Side-chain choices in a minibinder against a carboxymuconolactone decarboxylase-like domain-containing protein

Target sequence: MKLRVNYRTANPAVFKALMELEKAASSSGIDPITYELIKLRASQINGCAFCLDMHSEDLMNKGESLQRIMLLSVWREAPIYTEKECAVLELTEHVTQVSSAGVPDELYNRVRDYYDEAEYAALILAIITINSWNRIAISTSMFPGCFD

Starting binder, 68 residues: SDKTIDEIFWDLYHLIQNGGSLDQSQDLYDATERFRANTPDATDKEVEVAHVVKELLEEYMADLRAAQ

A model of the two together, with the target as the first chain:
Amino acid sequence: MKLRVNYRTANPAVFKALMELEKAASSSGIDPITYELIKLRASQINGCAFCLDMHSEDLMNKGESLQRIMLLSVWREAPIYTEKECAVLELTEHVTQVSSAGVPDELYNRVRDYYDEAEYAALILAIITINSWNRIAISTSMFPGCFD
Amino acid sequence: SDKTIDEIFWDLYHLIQNGGSLDQSQDLYDATERFRANTPDATDKEVEVAHVVKELLEEYMADLRAAQ
Repeated sequence: MKLRVNYRTANPAVFKALMELEKAASSSGIDPITYELIKLRASQINGCAFCLDMHSEDLMNKGESLQRIMLLSVWREAPIYTEKECAVLELTEHVTQVSSAGVPDELYNRVRDYYDEAEYAALILAIITINSWNRIAISTSMFPGCFD
Repeated sequence: SDKTIDEIFWDLYHLIQNGGSLDQSQDLYDATERFRANTPDATDKEVEVAHVVKELLEEYMADLRAAQ
């Protein structure tokens, strides 16, 4: 496998913009475990091997169980996620594939059972941010170990 | 230990993602400053990335100080 381009050295302004977005998402008040679940789920949907490798390791290092990591892609079939987590995972799927069905009112209302308007905006930012990381990684052909 | 520019980038990413302290931020800033001295064959673009890393760290540390 071969890296297509290192976007950071090819255009440092691109790197700066992505890091500013990450800073905003990371400081938005979303629980760190919740944010990592969002990152992993979006990375599964988009098929970003580089991002899957990194975020699964980050979750394990934060003490997340192997079971919760491995079953995340089929979370609907596993009774190990809270209702709050399920709402966030469903939101992650809909926002990641936003052109498919948008975010239905029913889903929005379920997320709002757990998150106020400001927190909801933060969740959307978190999902946008990981999707942006997925897109740049995939579009530049990043893979696990490509910078080793 | 001397870091490559890519190692510096990933350290910055994880520092920001994990809510790194002022001390951790200063340590990475200092490592990034040493990059030029320790990487005489660094390209102009790699030097520019190091500058961007320092700018982002300055902003981050300023935010941390303002939140005290």

The site is mostly helical. Binder helix 1 lies against a hydrophobic patch formed by target F15, M19, F50, M54 and W133, bordered by charged residues such as E22 and K39. Binder helix 3 follows the target from T9 and P12 to K16, E20 and K23.

Every structure and binding outcome described here is computed rather than measured. Each trial makes one mutation in the binder's parent sequence, meaning the best design so far, and only advantageous mutations are carried forward.

Q: Trial 1 makes D6W in helix 1. How does it fare?

A: It is predicted to be tolerated. Aspartate's hydrogen bond to target N6 and salt bridge with R8 give way to tryptophan contacts with R8 and F50, while contact with F147 persists. The new packing may offset the lost polar bonds and some contacts shed by binder W10 and H14.

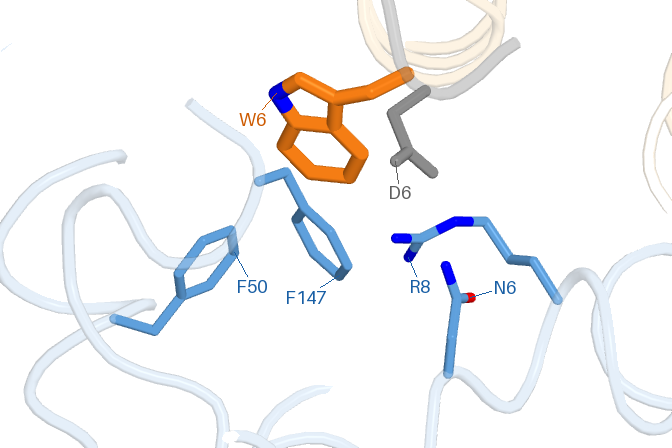
D6W near target N6, R8, F50 and F147, with the old side chain gray, the new one orange and target residues blue. These views use one predicted model apiece and draw its polar contacts as dashes; some don't hold up in repeat predictions, and the text doesn't count them.

Q: What follows from Y13D, in helix 1, in trial 2?

A: The mutation is predicted to be damaging. Tyrosine rests against target M19, E22, M54 and W133, whereas aspartate cannot be placed reliably. A short, charged group probably suits this largely hydrophobic pocket poorly.

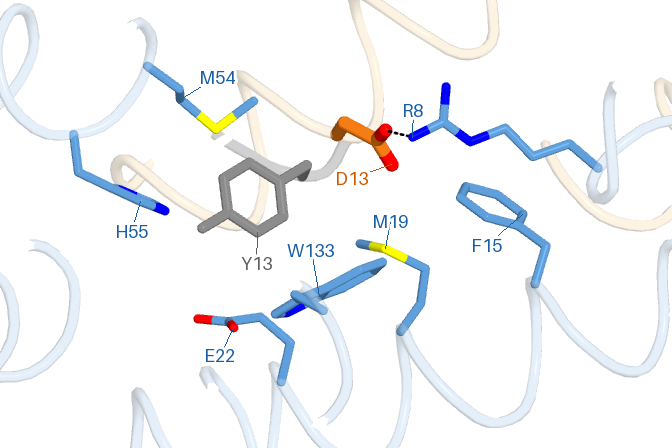
Y13D among target M19, E22, M54 and W133.

Q: Trial 3 brings Q17S to helix 1. What is the result?

A: It is predicted to be highly advantageous and joins the parent sequence. Serine keeps glutamine's hydrogen bond to target K39 and adds one to E22. Binder Y13 also gains contact with target H55, the backbone of binder I16 bonds to target S26, and binder L56 reaches target K16. The shorter side chain may let the binder settle closer.

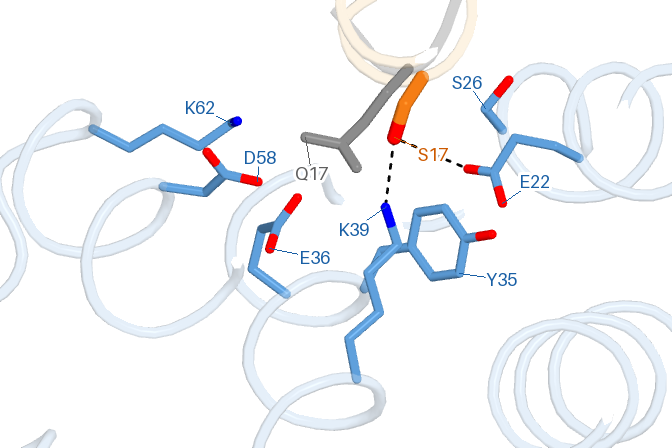
Q17S with target E22, S26 and K39.

Q: How does K45G, in helix 3, perform in trial 4?

A: The predicted effect is neutral, so lysine stays. It leans on target T9, while glycine only grazes T9 and P12. A new contact between binder V49 and target R8 may compensate.

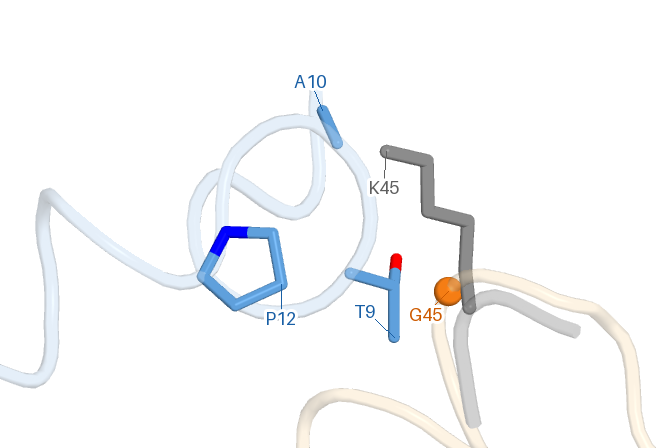
K45G beside target T9, A10 and P12.

Q: Trial 5 makes W10M in helix 1. What happens?

A: Methionine is predicted to be tolerated. Tryptophan spans target F50, M54, M142 and F147, but methionine retains only M54, while binder L56 gains target F15. The broad ring seems dispensable, at least when another hydrophobic group replaces it.

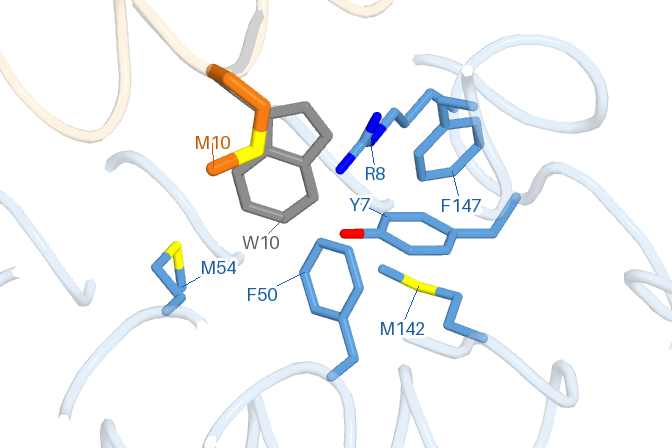
W10M facing target F50, M54, M142 and F147.

Q: What does Y13W do in trial 6?

A: It is predicted to be severely damaging. Tryptophan still meets target M19, M54, H55 and W133, but loses the E22 contact and the K39 hydrogen bond that tyrosine makes in this parent sequence. Binder F9, W10 and H14 also lose contacts, suggesting that the larger ring unsettles helix 1.

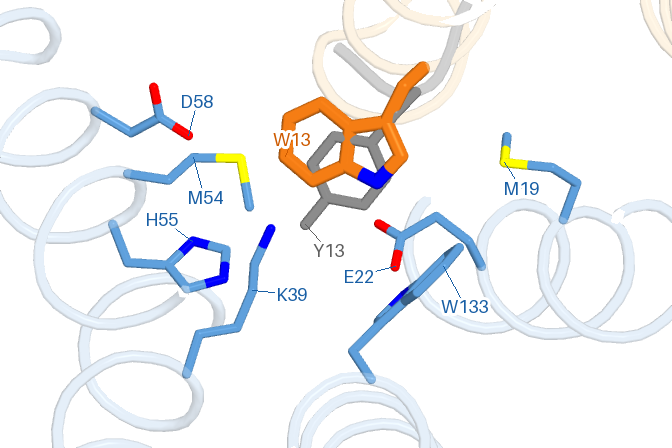
Y13W among target M19, E22, K39, M54, H55 and W133.

Q: Trial 7 places V49G in helix 3. How does it compare?

A: Glycine is predicted to be advantageous and is carried forward. Valine contacts target T9, P12 and F15, whereas glycine scarcely reaches P12. Binder W10 gains target R8 and W133, and binder V52 gains target P12, although binder F9 and I16 lose some contacts. Removing bulk may allow a better overall fit, but these exchanges do not clearly explain the gain.

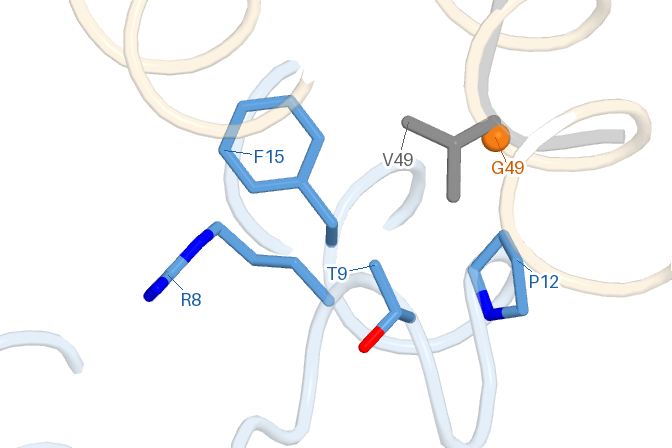
V49G near target R8, T9, P12 and F15.

Q: What is the effect of I16A, in helix 1, in trial 8?

A: The prediction is that it is damaging. The backbone hydrogen bond to target S26 survives, but isoleucine's contacts with M19 and K23 disappear. Alanine is probably too short to cover the methionine and the nonpolar stem of the lysine.

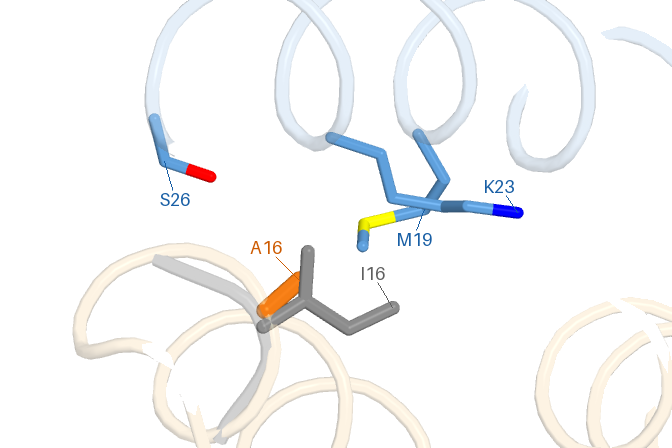
I16A with target M19, K23 and S26.

Q: Trial 9 repeats K45G, now alongside binder G49. What is the outcome?

A: Here it is predicted to be advantageous and enters the parent sequence. Lysine and glycine both merely brush the target around T9 and P12. Binder L12 gains target F15, while binder W10 loses target W133. Since the mutation is neutral alongside binder V49, losing that valine may permit an approach that any side chain at position 45 hinders.

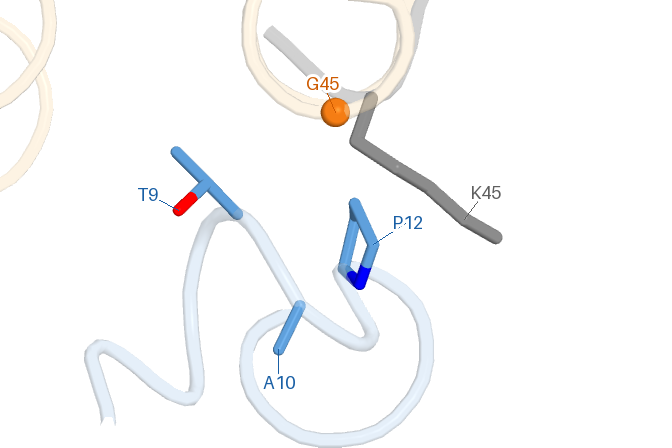
K45G next to target T9, A10 and P12.

Q: How does E55D, in helix 3, fare in trial 10?

A: It is predicted to be tolerated. Glutamate forms a salt bridge with target K16, which the shorter aspartate hardly reaches. That bridge may contribute little, as is common for ion pairs exposed to water.

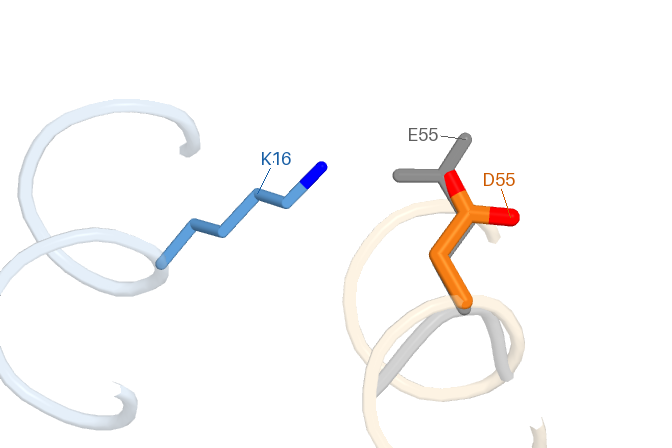
E55D opposite target K16.

Q: Trial 11 makes F9Y in helix 1. What results?

A: No real change is predicted. Both rings lie against target R8 and F15, and tyrosine replaces simple contact with T9 by hydrogen bonds to T9 and the R8 backbone. These may only repay the cost of taking its hydroxyl out of water.

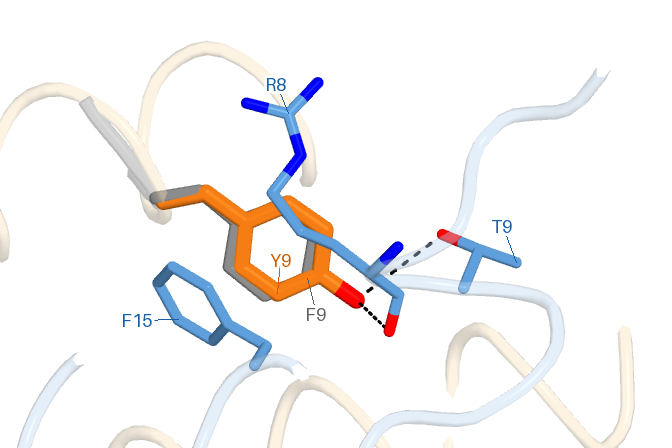
F9Y with target R8, T9 and F15.

Q: What comes of L56H, in helix 3, in trial 12?

A: Histidine is predicted to be damaging. Leucine nestles among target K16, M19 and E20, and histidine loses K16. A polar ring probably matches the methionine and the carbon stems of its charged neighbors less well.

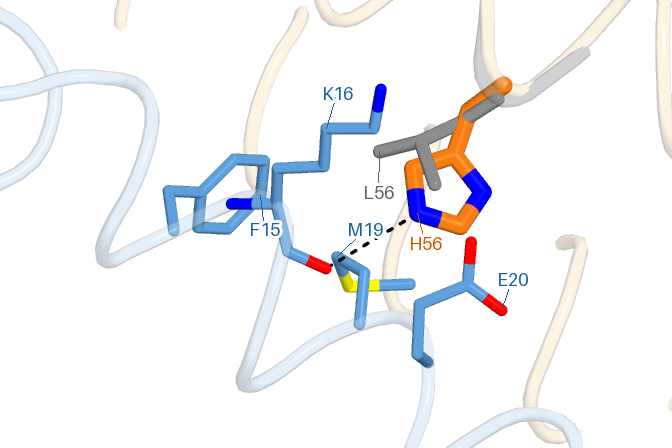
L56H near target K16, M19 and E20.

Q: Trial 13 introduces E46S in helix 3. How does it do?

A: The mutation is predicted to be tolerated. Either residue makes only glancing contact with target T9, which fits a peripheral position. Binder W10 gains a contact and binder L12 and E48 lose some, with no evident net effect.

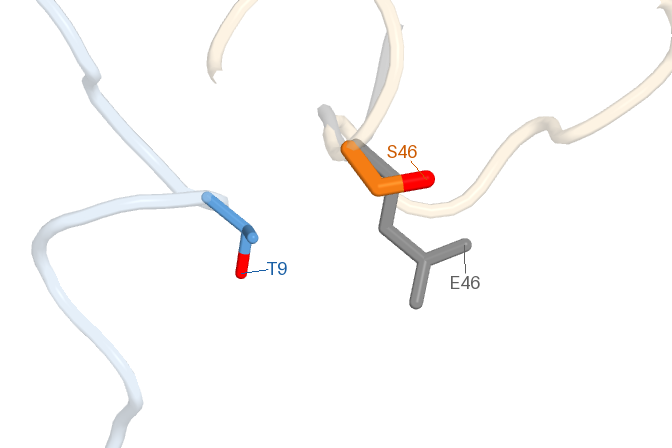
E46S beside target T9.

Q: What happens with L56P in trial 14?

A: Proline is predicted to be severely damaging. Leucine's contacts with target K16, M19 and E20 vanish with no lasting replacement at that position, and helix 1 contacts rearrange. Lacking a backbone amide hydrogen, proline probably also distorts helix 3.

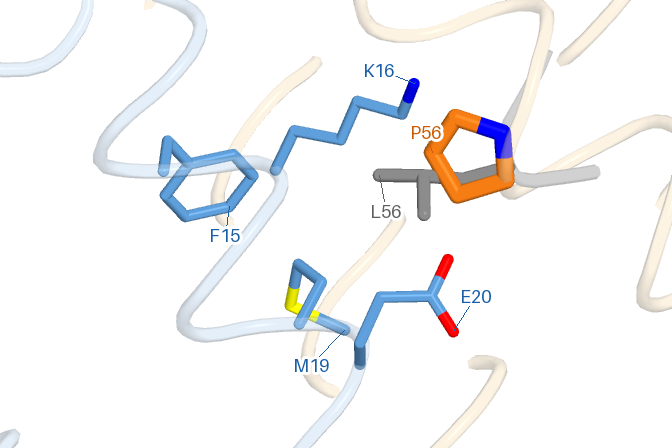
L56P facing target K16, M19 and E20.

Q: Trial 15 makes G45S in helix 3. What is its effect?

A: It is predicted to be damaging. Where glycine skims target T9 and P12, serine donates a hydrogen bond to the T9 backbone, but binder L12 loses target M19. Even a small side chain here may disturb how the binder sits.

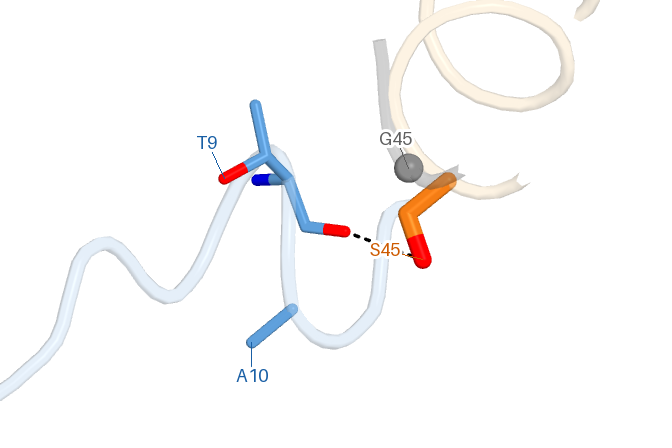
G45S with target T9 and A10.

Q: How does G45H compare with the parent sequence in trial 16?

A: This too is predicted to be damaging. Unlike glycine, histidine presses against target T9 and A10 and hydrogen-bonds to their backbones. The added contacts do not explain the result, though it fits a preference for minimal bulk here.

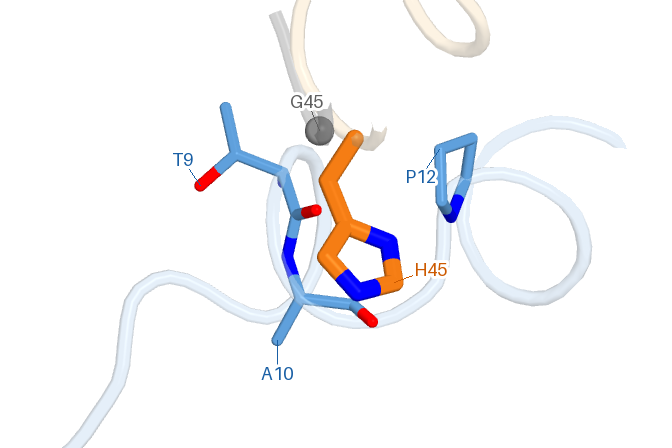
G45H near target T9, A10 and P12.

Q: Trial 17 puts F9N in helix 1. What follows?

A: Asparagine is predicted to be tolerated. It retains phenylalanine's contacts with target R8 and F15 but drops T9. Binder W10 gains target F15 and W133, perhaps compensating, while binder L12 loses target F15. An aromatic ring appears optional at position 9.

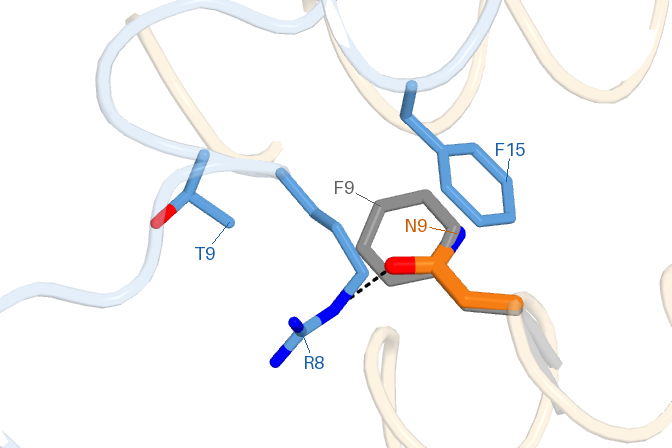
F9N beside target R8, T9 and F15.

Q: What does F9V do in trial 18?

A: Valine is predicted to be damaging. Like asparagine, it keeps target R8 and F15 and loses T9, so its own contacts do not explain the difference. Binder I5 gains target T9 and binder L12 loses target M19. Branching next to the backbone, unique to valine among the residues tried here, may fit poorly.

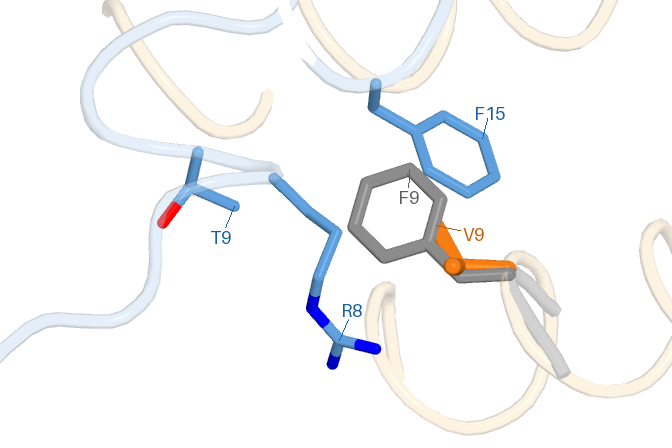
F9V facing target R8, T9 and F15.

Q: Trial 19 makes Y60W in helix 3. How does it fare?

A: The exchange is predicted to be neutral. Both rings rest against target K23, and the larger one apparently adds nothing useful.

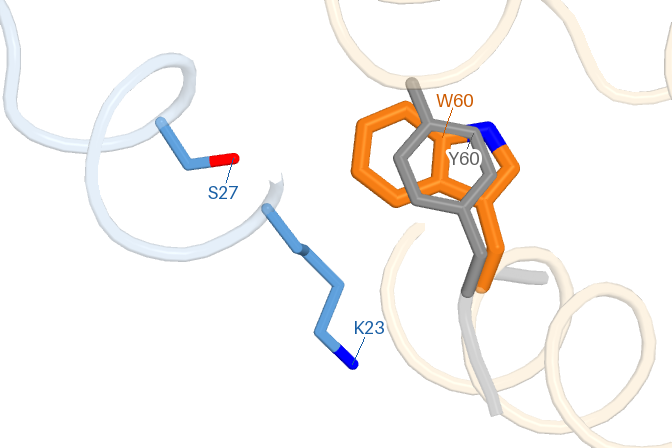
Y60W near target K23 and S27.

The best design overall carries Q17S, K45G and V49G, a combination predicted to be highly advantageous relative to the start.

Final binder: SDKTIDEIFWDLYHLISNGGSLDQSQDLYDATERFRANTPDATDGEVEGAHVVKELLEEYMADLRAAQ

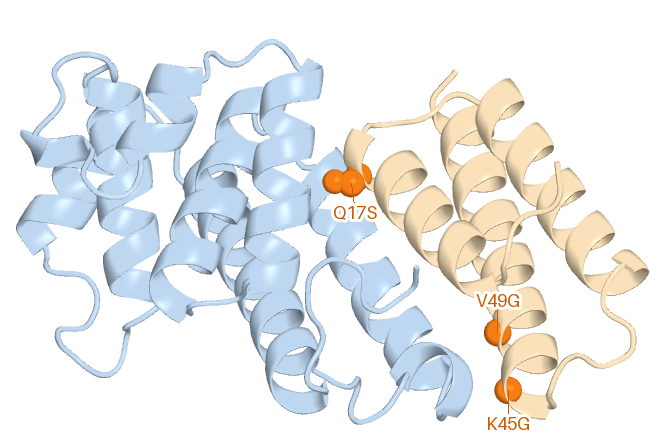
The final complex, with the target pale blue, the binder pale orange and the changes Q17S, K45G and V49G as orange spheres.

Against this target, the predictions favor an interface built around binder Y13, I16, S17 and L56. Position 13 suits tyrosine, whose ring lies among target M19, M54 and W133 while its hydroxyl can bond to K39. Position 17 suits a small polar serine that engages target E22 and K39. Positions 16 and 56 favor sizable aliphatic side chains covering target M19 and the neighboring lysine stems. Where helix 3 passes target T9 and P12, glycine is favored at binder position 49 and, with that in place, at 45.

Binder positions 6, 10, 46, 55 and 60 accept the replacements tried, and position 9 accepts tyrosine or asparagine. The predictions argue against aspartate or tryptophan at 13, alanine at 16, histidine or proline at 56, valine at 9, and restoring a side chain at 45, even one that adds hydrogen bonds.